The target is L-ectoine synthase from Sporosarcina pasteurii.

Target sequence (residues named without a prefix): MIVRTIDEIIGTENEVESDTWTSRRLLLEKDGMGFSFHETIIYAGTETHIHYQNHLEAVYCVGGDGEIETVSDGKVYPIQDGTMYALDQHDEHYPRGGKTDMRLICTFNPPLVGTETHDENGVYPLLSKQPVGK

Starting antibody Fv (heavy chain H:, light chain L:, each numbered sequentially): VH: QVQLVQSGAEVKKPGSSVKVSCKASGYTFTDHGMSWVRQAPGQGLEYLGIIVPDSGWTNYNEKFKGRVTITADKSTSTAYMELSSLRSEDTAVYYCARGNSYISGESRIGGVWGQGTMVTVSS VL: DVVMTQSPLSLPVTLGQPASISCRSSQSVLQRYDVTSLYWFQQRPGQSPRRLIYKISNLDSGVPDRFSGSGSGTDFTLKISRVEAEDVGVYYCMQKVGIHATFGQGTKLEIK

Backbone model:
């Protein structure tokens, strides 16, 4: 049984902040679940370019608003609480925070290991399309 | 070694514009945001805005009401800050500062700032 | 608009003695969903600013452990347990709310 709270994560090494988002890591590869599980806050008014070449991602919005643009066809999907989206084709995309921070629950298959947040420049958008064993 | 090297000092007349460059080296330019901060003589630090060089996305401090434009040239790893309609109050040292990685998140290496560019606005 | 208020604005200290700098924000840092962070910077004479502390209390790489940060809500403190000659300079708090950064006015630390 694994139980963790966001309050235990905030301010620790498992809360990773960028210029446009914060990621709060609740489950990682080392937890042995076969997927990782994150709370992600995409700041209002921001735009980030993301391409997870080695992971499928499913995302559920629990608050706020924003949008996702897929690069392949330029289609824009409005996102609000209760919206789920899944990057089932390793879709290159632009998540955008709206008028409020977009609050997301994210799952990755295969799971993230945690080291991607330090030196994995391009792990998410730049790694080869080889099967993931990392 | 991460470095941010800024262009040289400038003297400008009121109503004109200034464009300050910030050349980055020692890291992947498109993996980090680039912020601009100024410091008037004897005064504190004031945030101007940020660019995400990969996408070109920018955000600006509302105080500058469209007078500031931040751009980036990925081919030269150089960020630029342009401030228009200059006033004497814009006399300051202008700094570029590397933001956190938006790929990997916060860096634990000490913050990297350029050496500063003095901009003097005088009649 | 976030307003950051530092006190004191000038802080003369005897070498080897502790120093304490206060920072007050008009907007709370304790909000789970309004993601916000509190930072401390040092600017030595003639130099560019240097980040000392991120997320209220975490020391940046290479920062001596005589520096510490604390606080919650709207009230924050930077402490130096034993001031050394190299600590002379101006100290700034900064609150980042999402992408928006606001600095305090600065506190000039001087050796008596």

Every structure described here, like every gain, loss or neutral effect, was computed rather than measured.

The mutant combining H:Thr28→His, H:Gly99→Tyr and L:Asp34→Arg was predicted to leave binding unchanged. Only the tyrosine engaged the target, lying against Asp19 and Thr20. The binder shifted, and H:Gly33 and H:Ile50 lost their hold on Asp19, which may have cancelled the benefit. The starting design remained the parent sequence.

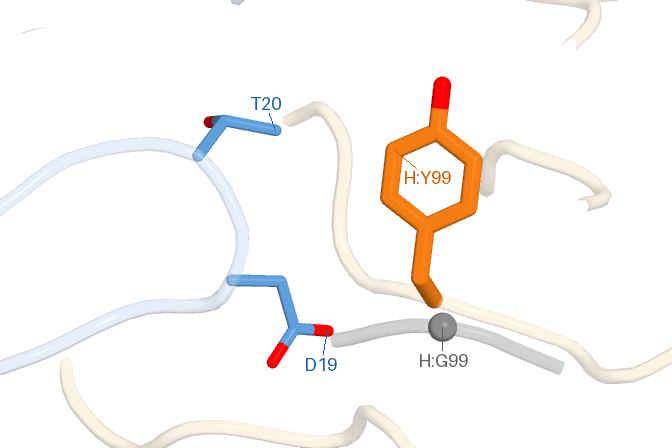
H:Gly99→Tyr beside Asp19 and Thr20, with the old binder laid onto the new pose (old side chain gray, new orange, target blue). Each close-up shows one of several predicted models, with close polar atoms joined by dashes; the text goes by what most predictions agree on, which may be fewer bonds.

The computed outcome of H:Gly105→Leu, L:Tyr33→Ile and L:Ile99→Trp was a large loss of binding, and they were dropped. In the parent, L:Tyr33 had rested against Arg103 and L:Ile99 against Tyr43. Added bulk may have crowded the interface, but the mutant could not be placed reliably.

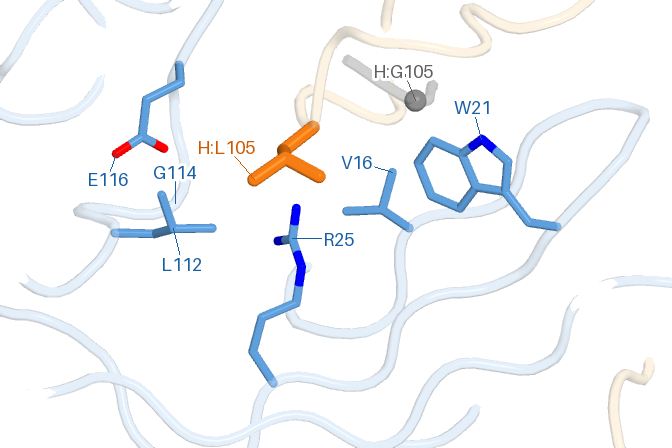
H:Gly105→Leu near Val16, Trp21 and Arg25, with the binders superimposed.

According to the prediction, the H:Tyr102→Arg, H:Ser104→Gly and H:Glu106→Pro mutant bound much like the parent sequence, which was retained. Arginine kept the backbone hydrogen bond to Trp21 and added bonds to Ser18, His49 and His118. Proline removed a negative charge near Glu17, but also a backbone bond to it. Two light-chain bonds to Glu17 disappeared as the binder moved, plausibly evening the balance.

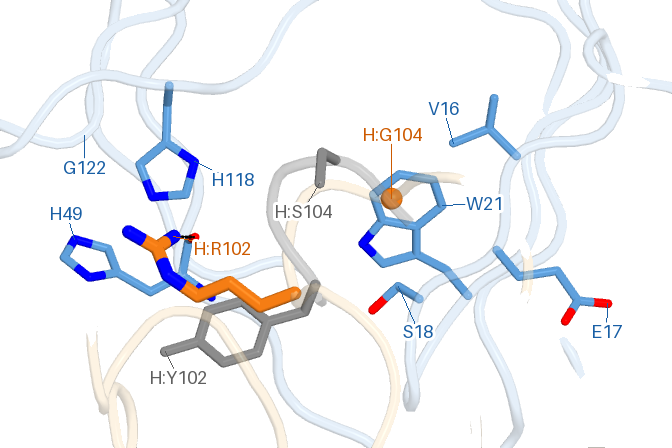
H:Tyr102→Arg and H:Ser104→Gly among Ser18, Trp21, His49 and His118.

The modelled affinity conferred by H:Glu106→Asn, L:Arg32→Gln and L:Gly98→Ile fell far below that of the parent sequence, and the mutant was discarded. L:Arg32 had touched Ile6 and formed a salt bridge with Glu39, which neutral glutamine cannot do. Without a dependable structure, however, the cause remained open.

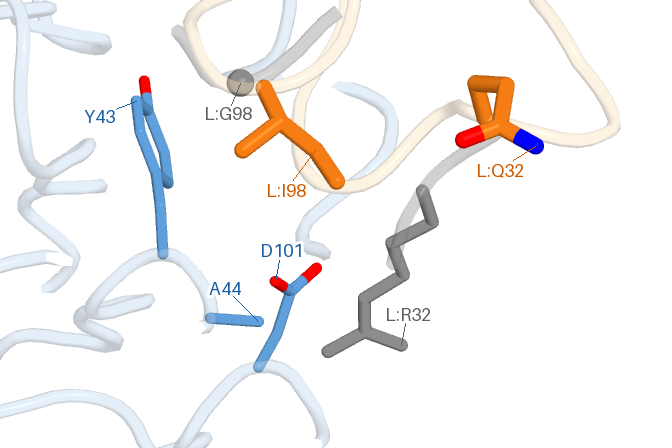
L:Arg32→Gln and L:Gly98→Ile in superposition, with Tyr43, Ala44 and Asp101.

Judged against the parent sequence, H:Glu106→Phe, L:Tyr33→Asp and L:Gly98→Asp conferred no real change in predicted binding. Phenylalanine settled against Val16, Arg25 and Gly114 through Glu116, while L:Asp33 paired with Arg103. L:Asp98 reached Tyr43 but lay near Asp101, where repulsion may have offset those gains. None was kept.

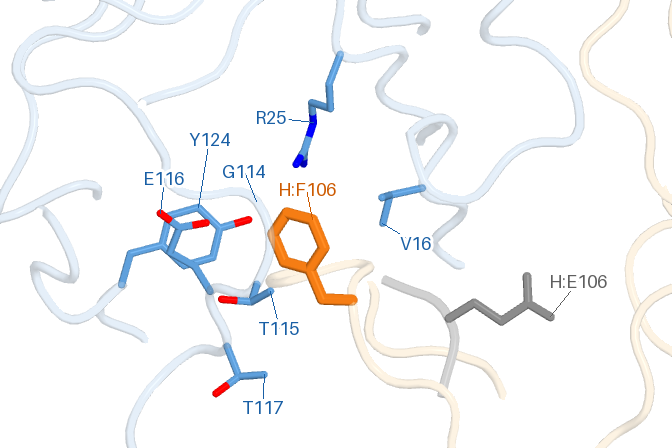
H:Glu106→Phe near Val16, Arg25 and Glu116, with the binders overlaid.

For H:Tyr102→Ile, L:Lys96→His and L:Ile99→Met, the computed comparison with the parent came out far worse, and they were set aside. Histidine, shorter than lysine and mostly uncharged, would be unlikely to preserve the salt bridge to Glu17, but no trustworthy complex emerged to explain the loss.

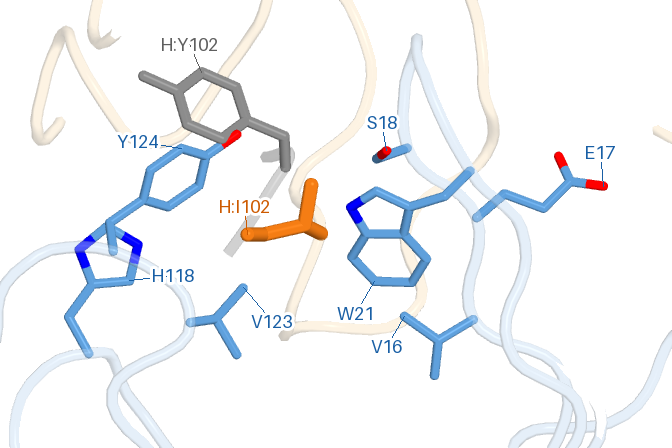
H:Tyr102→Ile near Ser18, Trp21 and His118.

L:Tyr33→Gln with L:Ile99→Met was expected to weaken binding greatly and was also rejected. The pair replaced the side chains facing Arg103 and Tyr43, and the binding geometry was again uncertain. All three mutants with methionine or tryptophan at L:99 had fared badly, hinting at limited room, although each carried other substitutions.

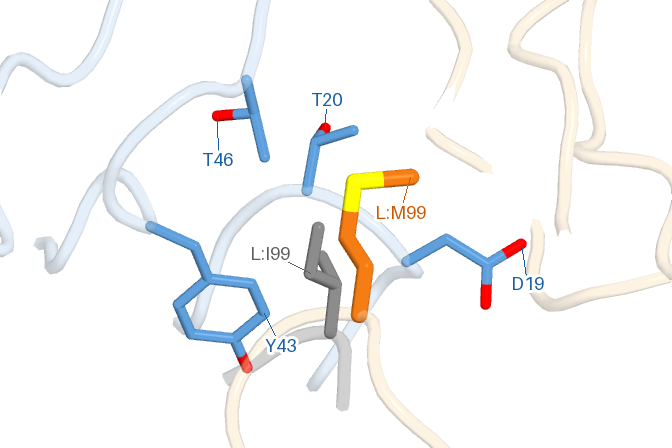
L:Ile99→Met beside Asp19, Thr20, Tyr43 and Thr46.

The predicted outcome of L:Ser37→Thr and L:Gly98→Arg was a gain in binding, and this mutant became the parent sequence. Where glycine had only grazed Tyr43, arginine lay against it and formed a salt bridge with Asp101. Threonine touched Glu17, although the hydrogen bonds to it from L:Ser37 and L:Tyr39 were lost. Charge complementarity at L:98 seemed the likelier cause, consistent with the absence of a gain in the mutants bearing aspartate or isoleucine there.

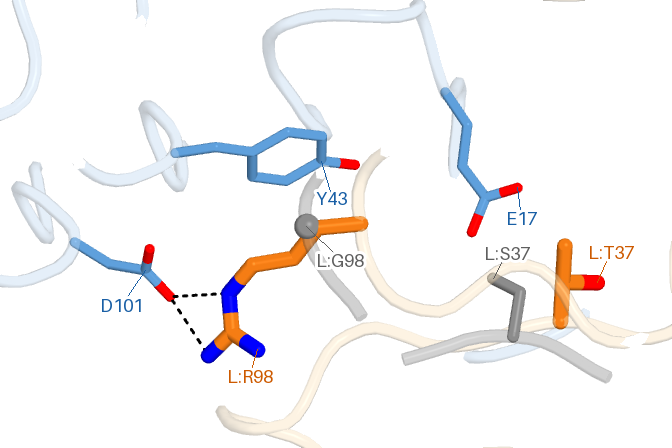
L:Gly98→Arg and L:Ser37→Thr with Glu17, Tyr43 and Asp101.

According to the prediction, the H:Tyr102→Arg, L:Ile99→Val and L:Ala101→Arg mutant bound far better than the parent sequence, which it replaced. L:Arg101 took over a salt bridge to Asp19 from L:Lys96, while the smaller valine drew back from Asp19 and Tyr43. H:Arg102 kept the bond to Trp21 and reached the His49 backbone. Since that arginine had already appeared in a neutral mutant, the new pairing with Asp19 was an attractive, though unisolated, explanation.

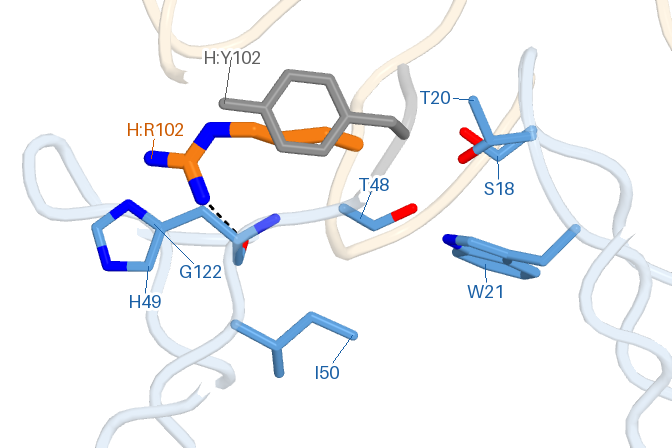
H:Tyr102→Arg beside Trp21, Thr48 and His49.

The computed affinity conferred by H:Ile103→Glu, H:Gly105→Phe and L:Val35→Trp trailed that of the parent sequence, which stood. All three made new contacts: glutamate with Arg25, phenylalanine with Gly114 and Thr115, and tryptophan with Arg24 and Asp101. Yet the glutamate also approached acidic Glu116, and the displaced binder lost hydrogen bonds to Glu17, Trp21 and Glu47, perhaps the greater cost.

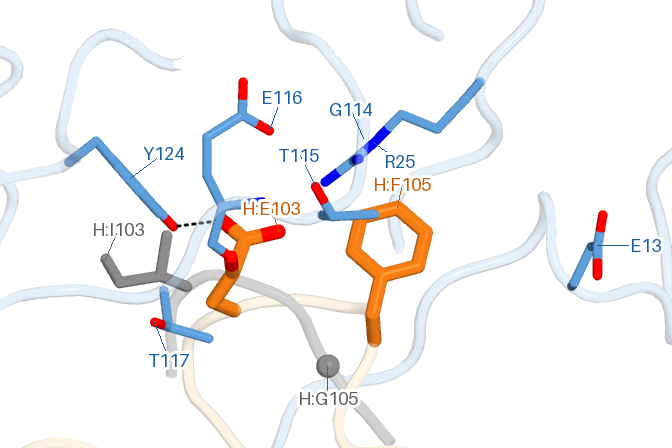
H:Ile103→Glu and H:Gly105→Phe in superposition, near Arg25, Thr115 and Glu116.

Judged against the parent sequence, H:Asn100→Gly, H:Ile103→Phe and H:Glu106→Pro slightly improved predicted binding, and all were carried forward. Glycine preserved the backbone bond to Asp19, which needs no side chain, and phenylalanine stayed against His118 and Tyr124. Proline gave up a backbone bond to Glu17 but removed the neighbouring like charge. That relief may have helped, as may new packing of H:Ile109 against Glu17.

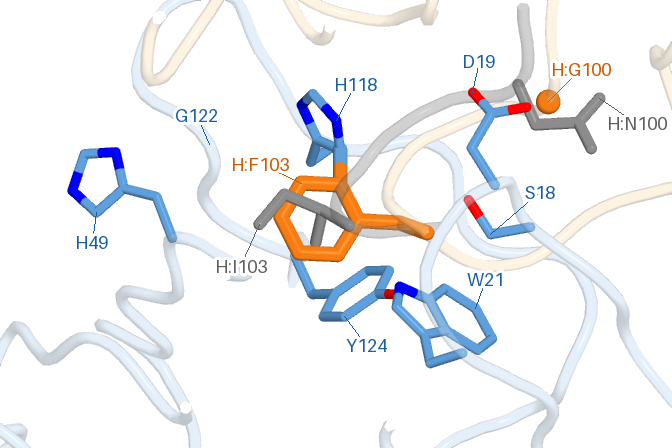
H:Ile103→Phe and H:Asn100→Gly with Asp19, His118 and Tyr124.

With H:Trp57→His, H:Gly100→Tyr and L:Lys55→Arg, modelled binding was far worse than the parent's, and none was adopted. Histidine kept most of tryptophan's contacts but lost Thr20, while arginine preserved lysine's bonds to the target backbone. Tyrosine pressed against Glu17 through Asp19, the binder moved, and H:Gly33 lost its bond to Asp19. A large ring at H:100 may have disturbed the seating of this target segment.

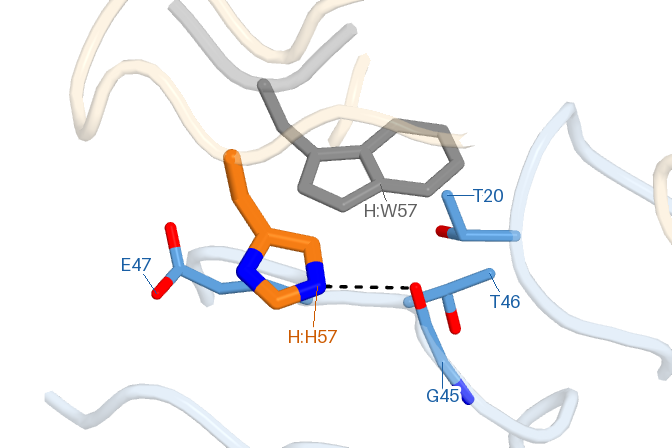
H:Trp57→His against Thr20, Gly45, Thr46 and Glu47.

H:His32→Tyr, H:Ser55→Thr and H:Ser104→Gly were predicted to strengthen binding slightly and entered the parent sequence. Threonine, with its extra methyl group, made firmer contact with Tyr94, glycine surrendered a hydrogen bond to Arg25, and tyrosine made no lasting contact. In the shifted complex L:Tyr33 reached Ile41, while L:Lys96 lost its salt bridge to Glu17. The added packing may have narrowly outweighed the polar losses.

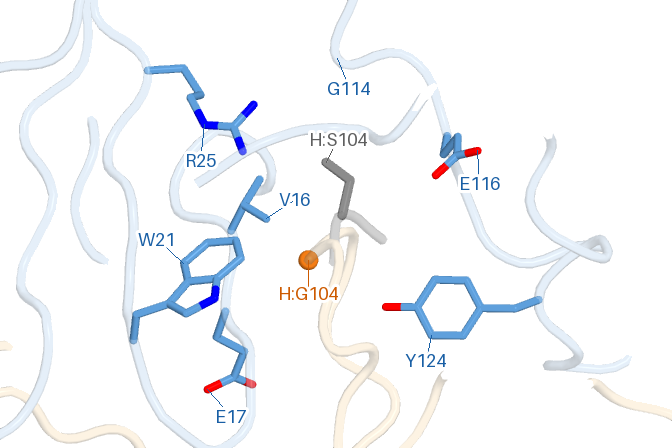
H:Ser104→Gly near Val16, Glu17, Trp21 and Arg25.

The computed outcome of H:Ser101→Tyr, H:Phe103→Leu and L:Val99→Thr was no real change in binding, so the parent stayed. Tyrosine met Glu116 and Tyr124, leucine met Leu127, and threonine, similar in shape to valine, rested against Tyr43. Lost light-chain contacts with Ile41 and Glu15 possibly offset these additions.

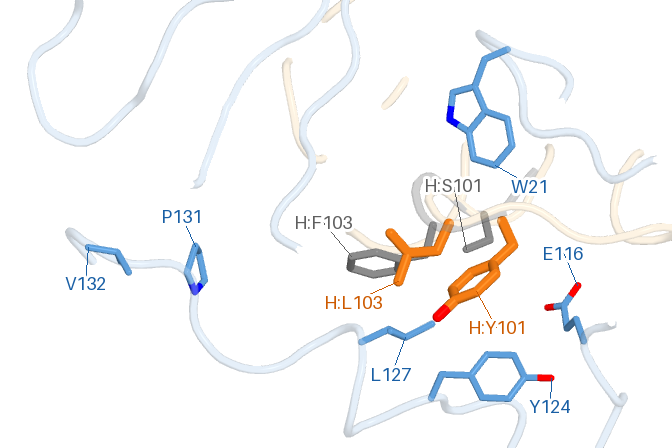
H:Ser101→Tyr and H:Phe103→Leu with Glu116, Tyr124 and Leu127.

In the prediction, the H:Phe103→Asn and H:Arg108→His mutant bound about as well as the parent sequence and was not retained. Histidine stayed against His118 but hydrogen-bonded to the Gly122 backbone instead. Asparagine touched Gln130, replacing a ring that by then only brushed the target, so there was probably little to lose.

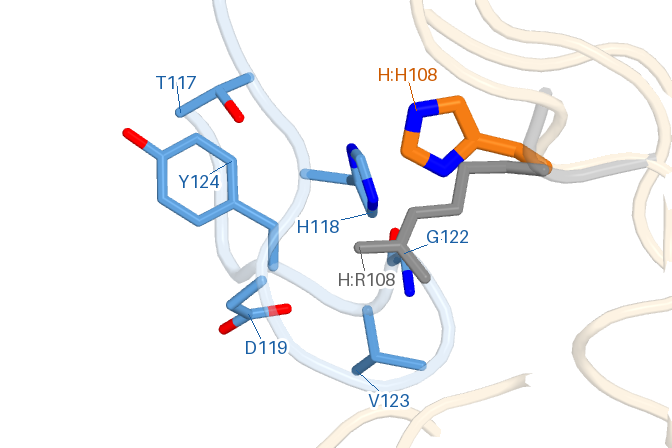
H:Arg108→His beside His118 and Gly122.

The expected affinity conferred by H:Gly105→Ile, L:Lys55→Tyr and L:Lys96→Arg fell slightly short of the parent's, and they were dropped. Isoleucine reached His118 and Asp119, and L:Arg96 paired with Glu17. However, tyrosine traded the salt bridge to Glu15 for hydrogen bonds and packing, and the shifted binder brought H:Asp31 near Glu120 and parted L:Arg32 from Glu39. Poorer overall charge matching may have accounted for the decline.

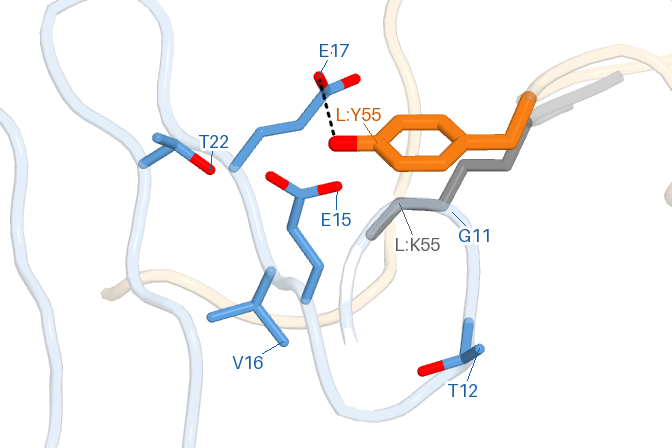
L:Lys55→Tyr near Gly11, Glu15 and Glu17.

Judged against the parent sequence, H:Phe103→Ile and H:Arg108→Lys left computed binding about the same and were not kept. Isoleucine regained contacts with His118, Gly122 and Tyr124, whereas lysine lost arginine's hold on His118, apparently an even exchange.

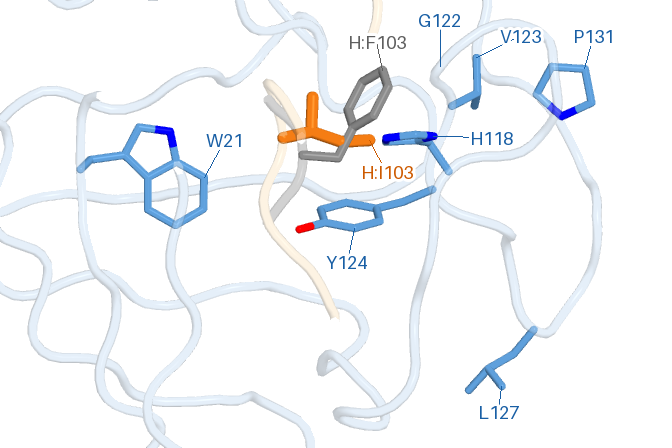
H:Phe103→Ile with His118, Gly122 and Tyr124.

For L:Leu30→Ser, L:Val35→Phe and the framework substitution L:Tyr54→Thr, predicted binding roughly matched that of the parent, which was retained. Serine gave up leucine's packing against Ile10 and Gly11, phenylalanine added Arg24 to valine's contacts, and L:54 remained unengaged. L:Arg32 also lost Ile6 and Glu39, so the contacts did not readily explain the neutral result.

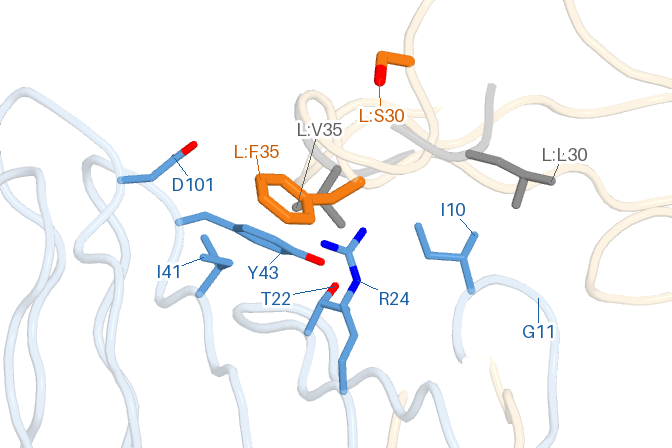
L:Val35→Phe and L:Leu30→Ser with Ile10, Gly11, Arg24 and Tyr43.

H:Arg108→Lys with L:Leu59→Arg was predicted to leave binding essentially unchanged, and neither was adopted. Neither new side chain held the target steadily. H:Phe103 picked up a backbone bond to His118, perhaps compensating for the one arginine had made through its own contact there.

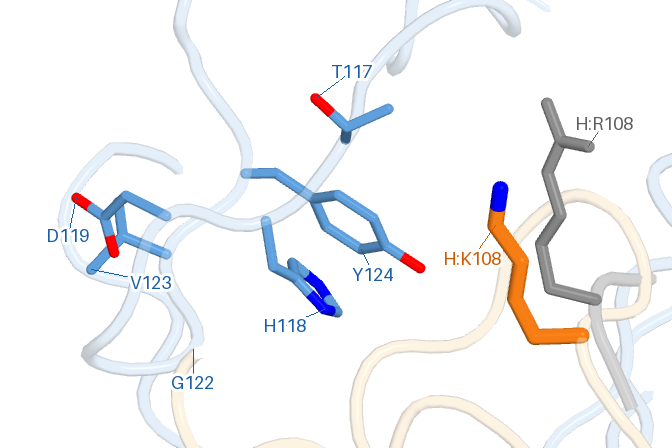
H:Arg108→Lys near Thr117, His118 and Asp119.

The best design overall was the parent sequence completed by H:His32→Tyr, H:Ser55→Thr and H:Ser104→Gly, and it was predicted to bind far better than the starting antibody. It also carried H:Asn100→Gly, H:Tyr102→Arg, H:Ile103→Phe, H:Glu106→Pro, L:Ser37→Thr, L:Gly98→Arg, L:Ile99→Val and L:Ala101→Arg.

Its sequence was: VH: QVQLVQSGAEVKKPGSSVKVSCKASGYTFTDYGMSWVRQAPGQGLEYLGIIVPDTGWTNYNEKFKGRVTITADKSTSTAYMELSSLRSEDTAVYYCARGGSRFGGPSRIGGVWGQGTMVTVSS VL: DVVMTQSPLSLPVTLGQPASISCRSSQSVLQRYDVTTLYWFQQRPGQSPRRLIYKISNLDSGVPDRFSGSGSGTDFTLKISRVEAEDVGVYYCMQKVRVHRTFGQGTKLEIK

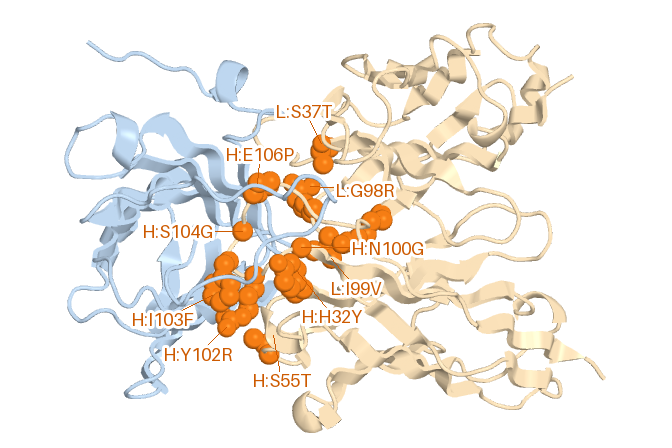
The whole final complex, with the target pale blue, the binder pale orange and side chains that differ from the start as orange spheres.

The predictions favored a binder that met this largely acidic surface with well-placed positive charges. The clearest gains came in mutants that set arginine in the third light-chain binding loop, at L:98 opposite Asp101 and at L:101 opposite Asp19, although neither was tested alone. L:Arg32 and L:Lys55 supplied further salt bridges to Glu39 and Glu15. Around these charges, the backbones of H:Gly33 and H:Gly100 held Asp19, the hydroxyls of H:Ser107 and L:Tyr39 bonded to Glu17, and H:Asp54 and H:Arg102 bonded to His49. Packing came from H:Trp57 along Gly45 through Glu47, H:Thr55 at Tyr94, and L:Tyr33 and L:Val35 around Ile41.

The predictions also favored a small residue at H:100 and a compact, branched one at L:99, while tolerating variety at H:103 and H:108. With the caution that substitutions always came in groups, they argued against methionine or tryptophan at L:99, bulk at H:105, and acidic side chains beside the target's carboxylates. Extra contacts with the target's C-terminal stretch brought little predicted benefit, least of all when established hydrogen bonds and salt bridges were lost along the way.